The target, thioredoxin: MTIRNINDTNYKEAIDAKGVTLVDFTAPWCPPCKALNPILDDLDQKYGKSVQIIKINVDDSPEVTSAYGIMSMPTVMLFKDSKPVEKFVGLRSKDFYEGLITNYIK

The starting design, a 92-residue minibinder: DRAEASLEMIRRQIREAAESDAPFLDQVDRLERELRERGLLVPDLEESFRKFKEFLEANAGKSREYLRNRLVLFFKQVAVGVREILEERRRQ

Predicted starting complex, target first:
């Protein structure tokens, strides 16, 4: 499974999915966002059949960024069955995100 | 102390970024130089400065207010990165 890069033209379709979707709001110039990239790659490798992981570049996607009140990066949101259920500002550990994913895929 | 002085320098530059008429690239170059002089421009942070300069060039046609908001956001994210570097060094 490959992590999809999503923008304003297709985020509604991507988030309107049954199951669990983890959304990373990011930018290429964001220093703490770089540390999250390998964490998400590891999580996609392990859970990608059970969770959709997508990235949104805030420079390309003002509509979705504004709609969810994204004020800082990285911000990770979790959707369950098309509904936002979690929003976390700032970098967290791999174990934090893994626990979050496993809690919601059951 | 030296770590707090560095963070205060960044906070001052964030405030200036919100108000200054100086070219945005000059403001970016100044913050990068200040961090380099303090030994805080680690490779990952240096890459982030390069990426942001690329962003400014690619978006030169956007409004000044749009670019100012992005500059302020970038400087705030640099402050986050620098705080992490300083905290890691304190633990060592």
């Amino acid at each position: 499974m490959t992590i999809r890069n999503i923008n304003d033209t297709n985020y509604k379709e991507a988030i309107d999915a049954k199951g669990v979707t983890l959304v990373d709001f990011t930018a290429p110039w964001c220093p703490p966002c770089k540390a999250l990239n390998p964490i998400l790659d590891d999580l996609d490798q392990k859970y990608g059949k059970s969770v959709q992981i997508i990235k949104i570049n805030v420079d390309d996607s003002p509509e979705v960024t504004s709609a969810y009140g994204i004020m800082s990066m990285p911000t990770v949101m979790l959707f369950k069955d098309s509904k936002p259920v979690e929003k976390f500002v700032g970098l967290r550990s791999k174990d934090f995100y893994e626990g979050l994913i496993t809690n919601y895929i059951k | 102390d030296r770590a707090e002085a560095s963070l205060e320098m960044i906070r001052r530059q964030i405030r200036e970024a919100a108000e200054s008429d100086a070219p945005f690239l000059d403001q970016v170059d100044r913050l990068e130089r200040e961090l380099r002089e303090r030994g805080l421009l680690v490779p990952d942070l240096e890459e982030s400065f390069r990426k942001f300069k690329e962003f400014l060039e690619a978006n030169a046609g956007k409004s000044r207010e749009y670019l100012r908001n992005r500059l302020v956001l970038f400087f705030k994210q640099v402050a986050v990165g620098v705080r992490e570097i300083l905290e890691e060094r304190r633990r060592q």

The site lay around the target's W29 and C30, part of thioredoxin's redox-active motif. These sit in loops, as do P28, M71, S72, M73 and L91, while P31, P32, K34, A35, V58 and D59 belong to helices. Much of this surface is nonpolar, with charges supplied by K34 and D59.

Every structure and outcome described here was computed, not measured. The starting design, which served as the first lead, could not be placed reliably on the target.

## Step 1: R2A

R2A trimmed an arginine in the binder's first helix, whose contacts were unknown without a reliable pose. Predicted affinity was essentially unchanged, and the swap was not kept. A2 made no consistent contact with the target.

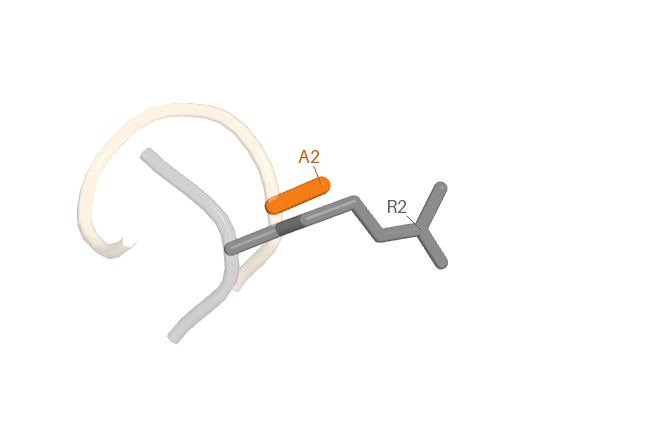
R2A, with no target residue near enough to draw; close-ups show old side chains in gray, new ones in orange and target residues in blue. Only one of the repeated predictions is pictured each time, with dashes for its possible hydrogen bonds; the text goes by what most predictions agree on, which may be fewer bonds.

## Step 2: F52Y + Y66R

F52Y added a hydroxyl to a ring in binder helix 3, and Y66R exchanged a ring in helix 4 for a positive charge. Neither old residue had known partners. The calculation disfavored the pair. The pose remained uncertain, and neither swap could be singled out as the cause.

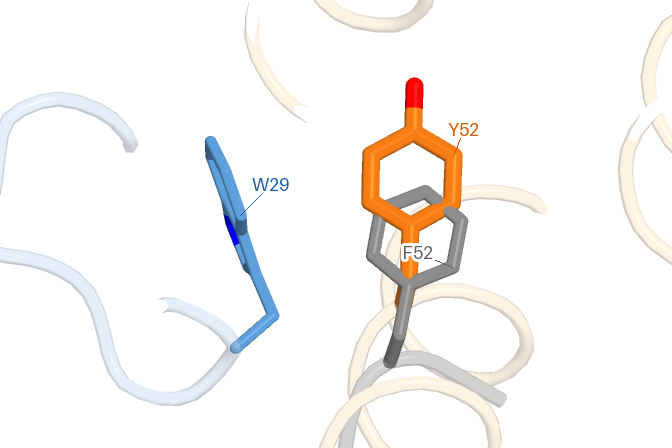
F52Y, shown with the target's W29.

## Step 3: R70K + F74W

Two helix 4 residues of undetermined contacts were changed: R70K kept the positive charge, while F74W enlarged an aromatic ring. Predicted affinity fell. Both swaps were chemically conservative, but no dependable pose emerged to explain the loss.

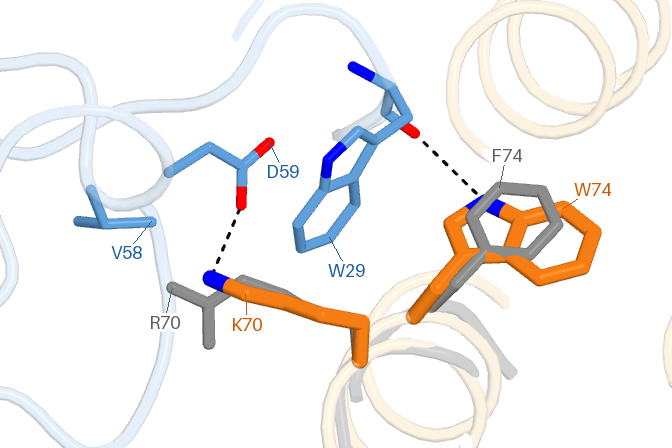
R70K + F74W, shown with the target's W29, V58 and D59.

## Step 4: F55D + R70G

F55D put an acid in place of a ring in helix 3, and R70G removed a side chain from helix 4. What either had touched was unknown. This combination was disfavored by the calculation, and its placement stayed unresolved. Glycine tends to destabilize helices, which may have contributed.

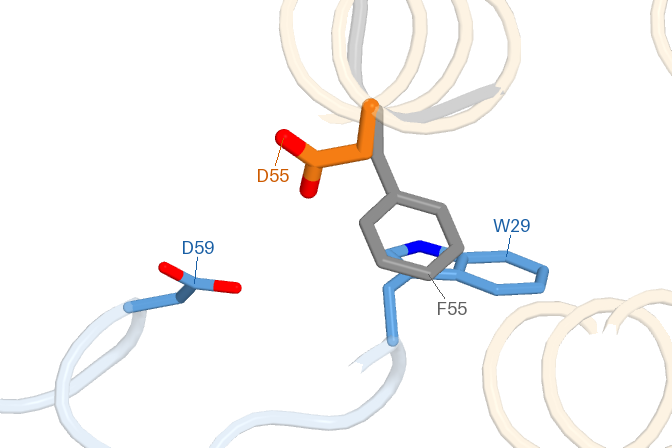
F55D near the target's W29 and D59, with the old binder superimposed on the new pose.

## Step 5: F55Y + L73W

F55Y in helix 3 and L73W in helix 4 both added bulk at positions with no established partners. Predicted affinity dropped. The larger side chains brought no reliable pose, and their separate effects could not be told apart.

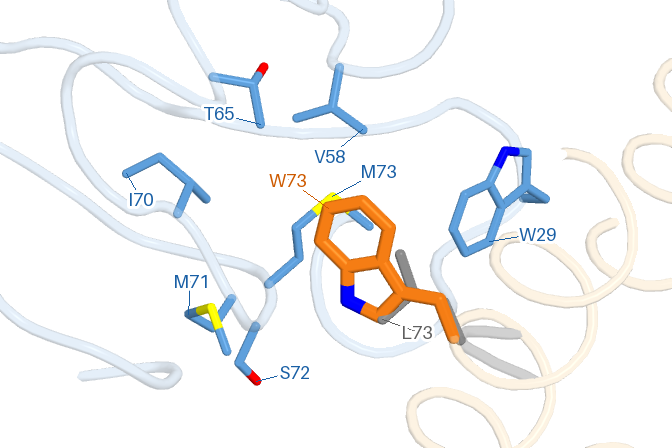
L73W among target residues including W29, M71, S72 and M73.

## Step 6: R70T

The binder's R70, its contacts still undefined, became a short, neutral threonine. The calculation disfavored the swap. Although the pose was again uncertain, every variant lacking this arginine had now lost ground, suggesting that its reach or its charged tip was useful.

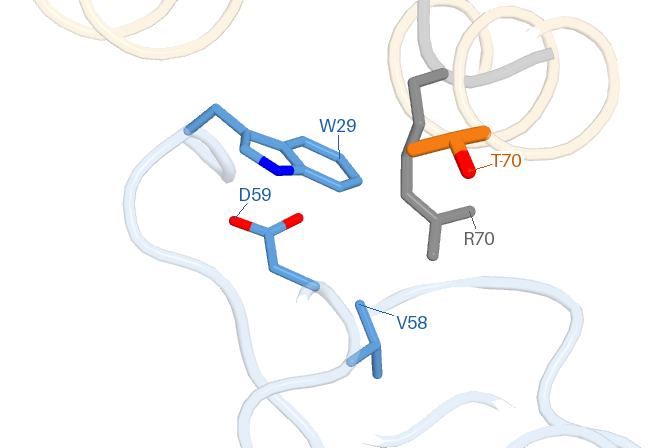
R70T, shown with the target's W29, V58 and D59.

## Step 7: Y66F

Y66F removed the hydroxyl from a helix 4 tyrosine with no assigned contacts. Predicted affinity held about level, and the lead stayed as it was. The hydroxyl seemed dispensable, though the binder still had no settled position.

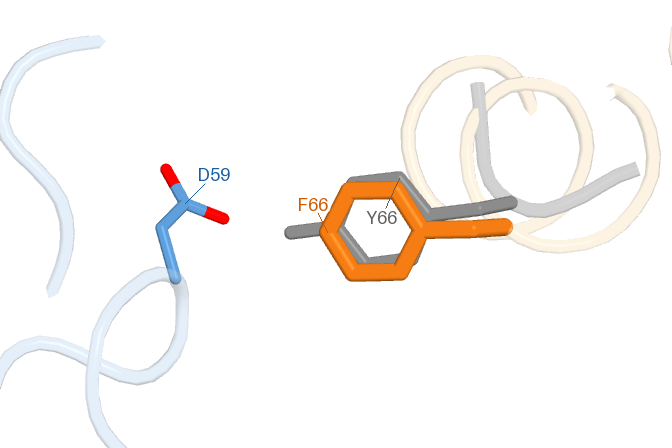
Y66F, shown with the target's D59.

## Step 8: F74W

F74W was now tried alone, again without known partners for the phenylalanine. Predicted affinity fell. No trustworthy pose showed why, but tryptophan was evidently a liability even without the accompanying R70K of step 3.

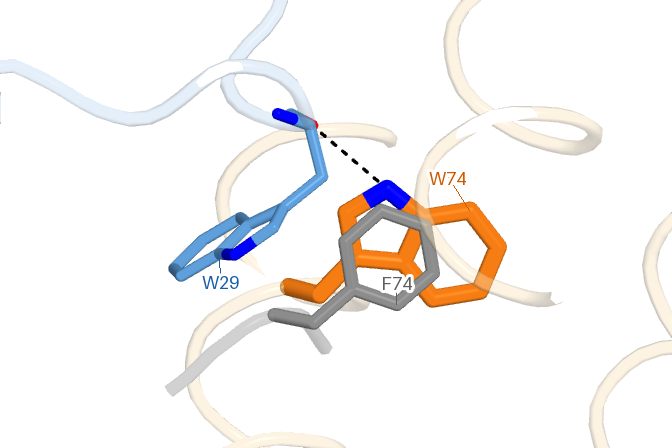
F74W, shown with the target's W29.

## Step 9: Y66L

Y66L replaced the same unplaced tyrosine as in step 7 with a branched aliphatic side chain. It was disfavored by the calculation, and the pose stayed in doubt. Phenylalanine had been tolerated while leucine and the arginine-containing pair had not, so an aromatic ring may have mattered here.

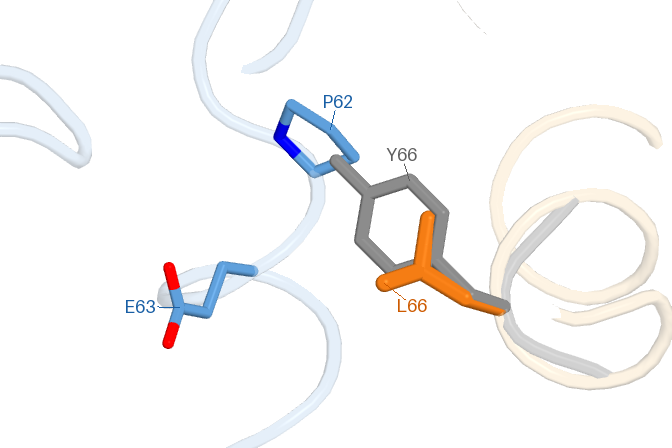
Y66L near the target's P62 and E63, with the old binder superimposed on the new pose.

## Step 10: K51E

K51E reversed a charge in binder helix 3, where the lysine's partners were unknown. Predicted affinity rose, and the variant became the current lead.

The binder now took a well-defined position. E51 lay against the target's P28 and W29 and formed a salt bridge with its K34. A lysine here would probably have been repelled by K34, whereas glutamate offered the opposite charge and may have helped fix the helix in place.

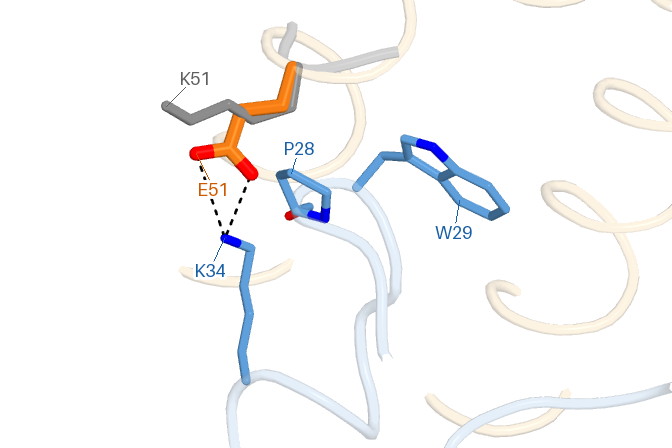
K51E, shown with the target's P28, W29 and K34.

## Step 11: Q77L

In the current lead, Q77 of helix 4 rested against the target's C30, P32 and M73 and made a hydrogen bond to the M73 backbone. Q77L substituted a nonpolar side chain of similar size. The calculation strongly favored it, and it was carried forward alongside K51E.

L77 kept the same neighbors but gave up the hydrogen bond. Cysteine, proline and methionine form a hydrophobic patch, and covering it with leucine was probably worth more than a bond that required stripping water from a polar amide.

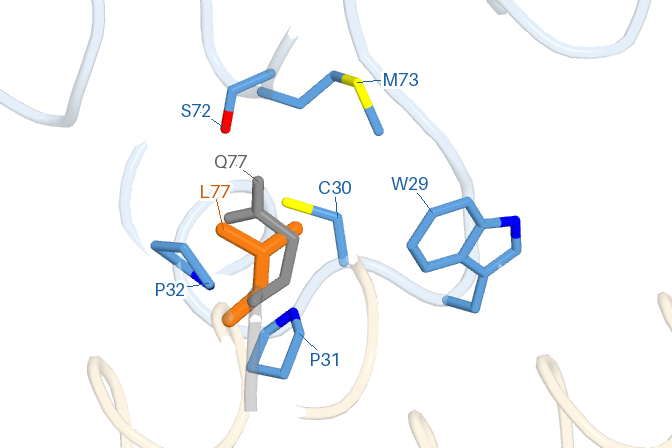
Q77L among target residues including C30, P32 and M73.

## Step 12: E47D

The binder's E47, in helix 3, lay along the target's K34 and formed a salt bridge with it. E47D shortened this acid by one carbon. Predicted affinity hardly moved, and glutamate was retained. D47 only grazed K34, so the lost bridge apparently contributed little, perhaps because E51 also paired with that lysine.

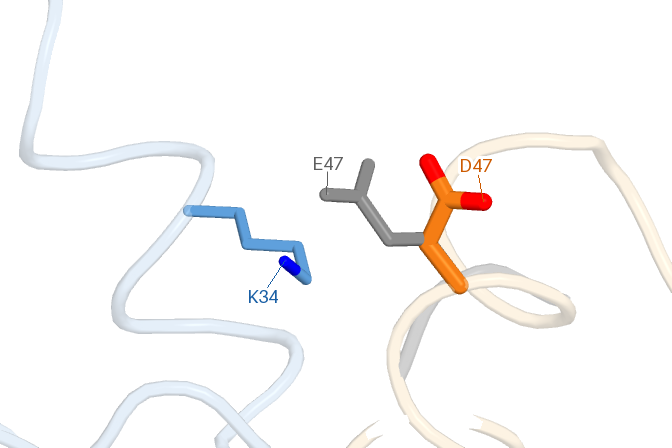
E47D, shown with the target's K34.

## Step 13: L45K

L45 of binder helix 3 sat against the target's P31, and L45K introduced a positive charge there. Predicted affinity fell steeply, and the swap was discarded. The binder could no longer be placed with confidence. Lysine was probably a poor partner for the nonpolar proline ring, and the target's nearby K34 may have repelled it.

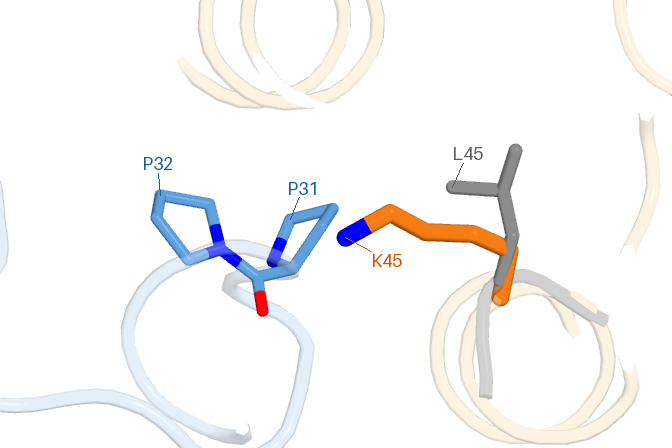
L45K near the target's P31 and P32, with the variant superimposed on the earlier pose.

## Step 14: E51N + F74Y

E51N neutralized the binder residue that touched the target's P28 and W29 and paired with K34. F74Y added a hydroxyl to a ring that met W29. The pair was heavily disfavored by the calculation.

N51 still touched W29 and made a hydrogen bond to the P28 backbone, but the salt bridge was gone. Y74 reached P31 as well as W29. Either the missing charge or a hydroxyl in nonpolar surroundings could have been responsible, and the new contacts did not compensate.

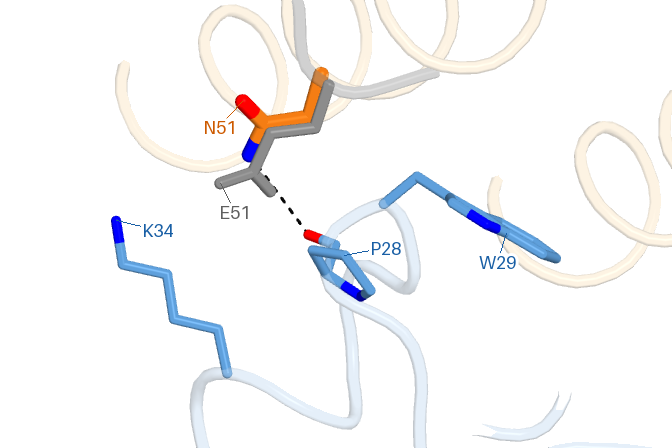
E51N, shown with the target's P28, W29 and K34.

## Step 15: L77Y

L77Y put a large aromatic side chain where the binder's leucine covered the target's C30, P32 and M73. Predicted affinity dropped sharply, so leucine stayed. With tyrosine the pose became unreliable. Taken with step 11, this suggested a snug nonpolar space, for which glutamine was too polar and tyrosine too bulky or too polar at its tip.

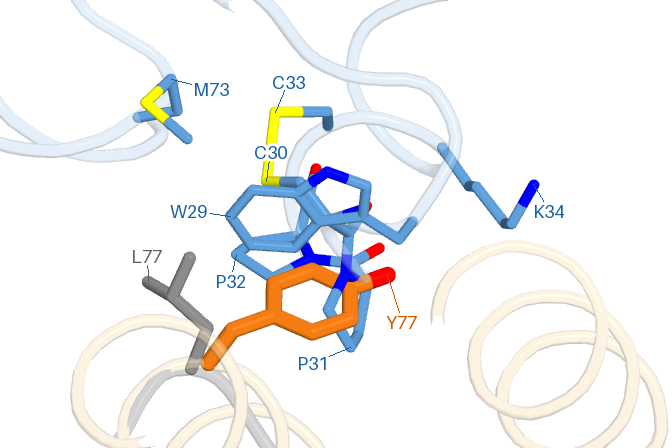
L77Y near the target's C30, P32 and M73, with the variant superimposed on the earlier pose.

## Step 16: R83E + E84L

R83E reversed a charge in binder helix 4, and E84L made its neighbor nonpolar. Neither original residue had a persistent contact with the target. The calculation favored the pair, and both swaps entered the current lead.

L84 settled against the target's P32 and L91, while E83 remained out of contact. Elsewhere, the binder's D44 came to touch the target's K34. A wider hydrophobic interface was a plausible reason for the gain, but neither swap was tested alone.

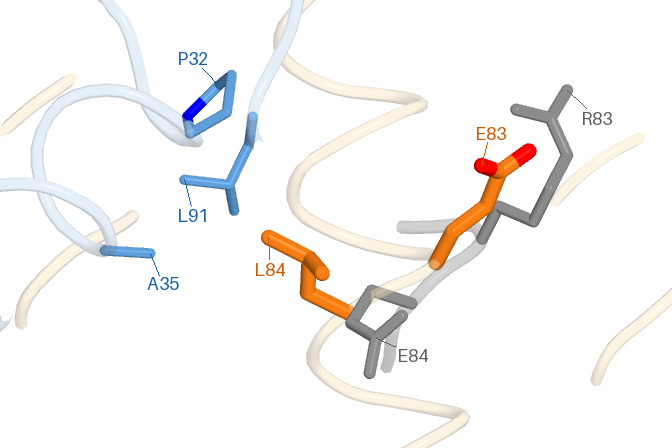
R83E + E84L, shown with the target's P32, A35 and L91.

## Step 17: A79L

A79L enlarged a helix 4 residue that did not consistently touch the target. The calculation was indifferent, and alanine was kept. L79 found no partner either, so the added nonpolar surface presumably had nothing on the target to cover.

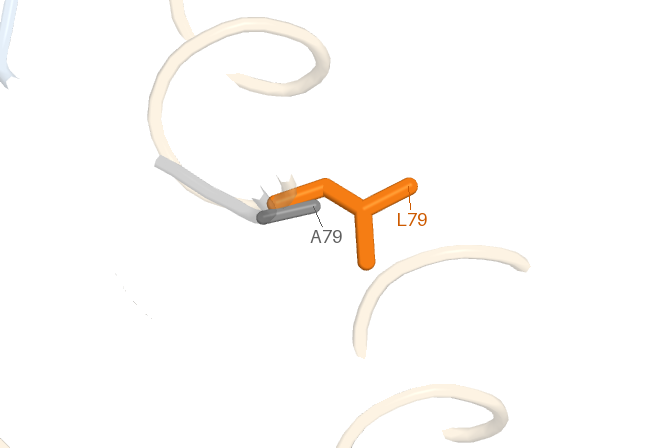
A79L, with no target residue near enough to draw.

## Step 18: E47D + K76I

E47D again shortened the binder acid paired with the target's K34, this time with K76I at a helix 4 position lacking regular target contact. Predicted affinity stayed much the same, and neither swap was adopted. D47 merely brushed K34 and I76 did not engage the target, consistent with a minor role for the E47 bridge.

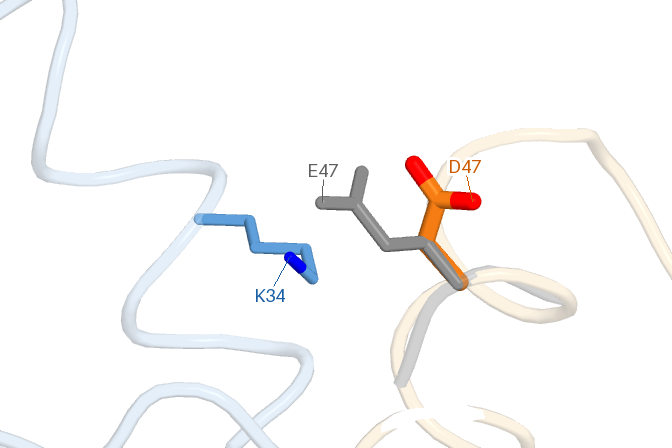
E47D, shown with the target's K34.

## Step 19: E37A

E37A removed a charge from binder helix 2, where the glutamate had no lasting target contact. Predicted affinity showed no real change, leaving the current lead in place. A37 also lay outside the interface, which probably explained the lack of effect.

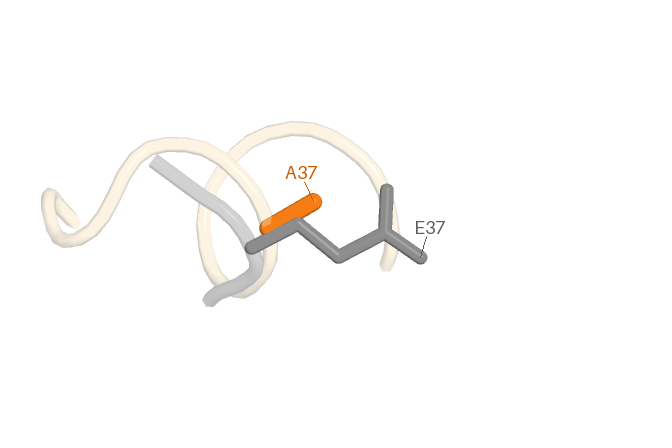
E37A, with no target residue near enough to draw.

## The design and its target

The best design carried K51E + Q77L + R83E + E84L. It had a confidently modelled interface and was favored over the start by a wide margin.

Its sequence: DRAEASLEMIRRQIREAAESDAPFLDQVDRLERELRERGLLVPDLEESFREFKEFLEANAGKSREYLRNRLVLFFKLVAVGVELILEERRRQ

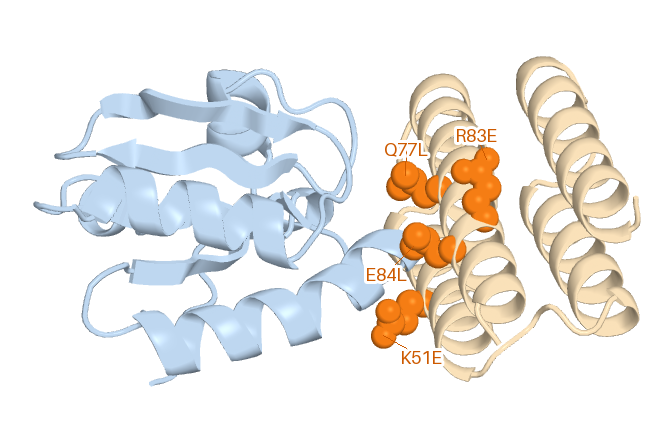
The whole final complex, with the target in pale blue, the binder in pale orange and side chains that differ from the start as orange spheres.

The predictions favored an interface built from binder helices 3 and 4, with a nonpolar center and charged partners at its edges. The target's W29 was the hub, surrounded by the binder's S48, E51, F52, F55, R70, L73 and F74. Medium-sized nonpolar side chains suited the neighboring surface: the binder's L45 on P31, L77 on C30, P32 and M73, V80 on P32, and L84 on P32 and L91.

For the target's K34, the calculation favored glutamate at binder position 51, while the second bridge from E47 appeared optional. Arginine was preferred at binder position 70, where the final model paired it with the target's D59.

The predictions argued against lysine at binder positions 45 and 51, glutamine or tyrosine at 77, and tryptophan at 74. They also cautioned against replacing the aromatic ring at 66, for reasons the contacts did not reveal. Swaps at 2, 37, 76 and 79, away from the interface, offered no predicted gain.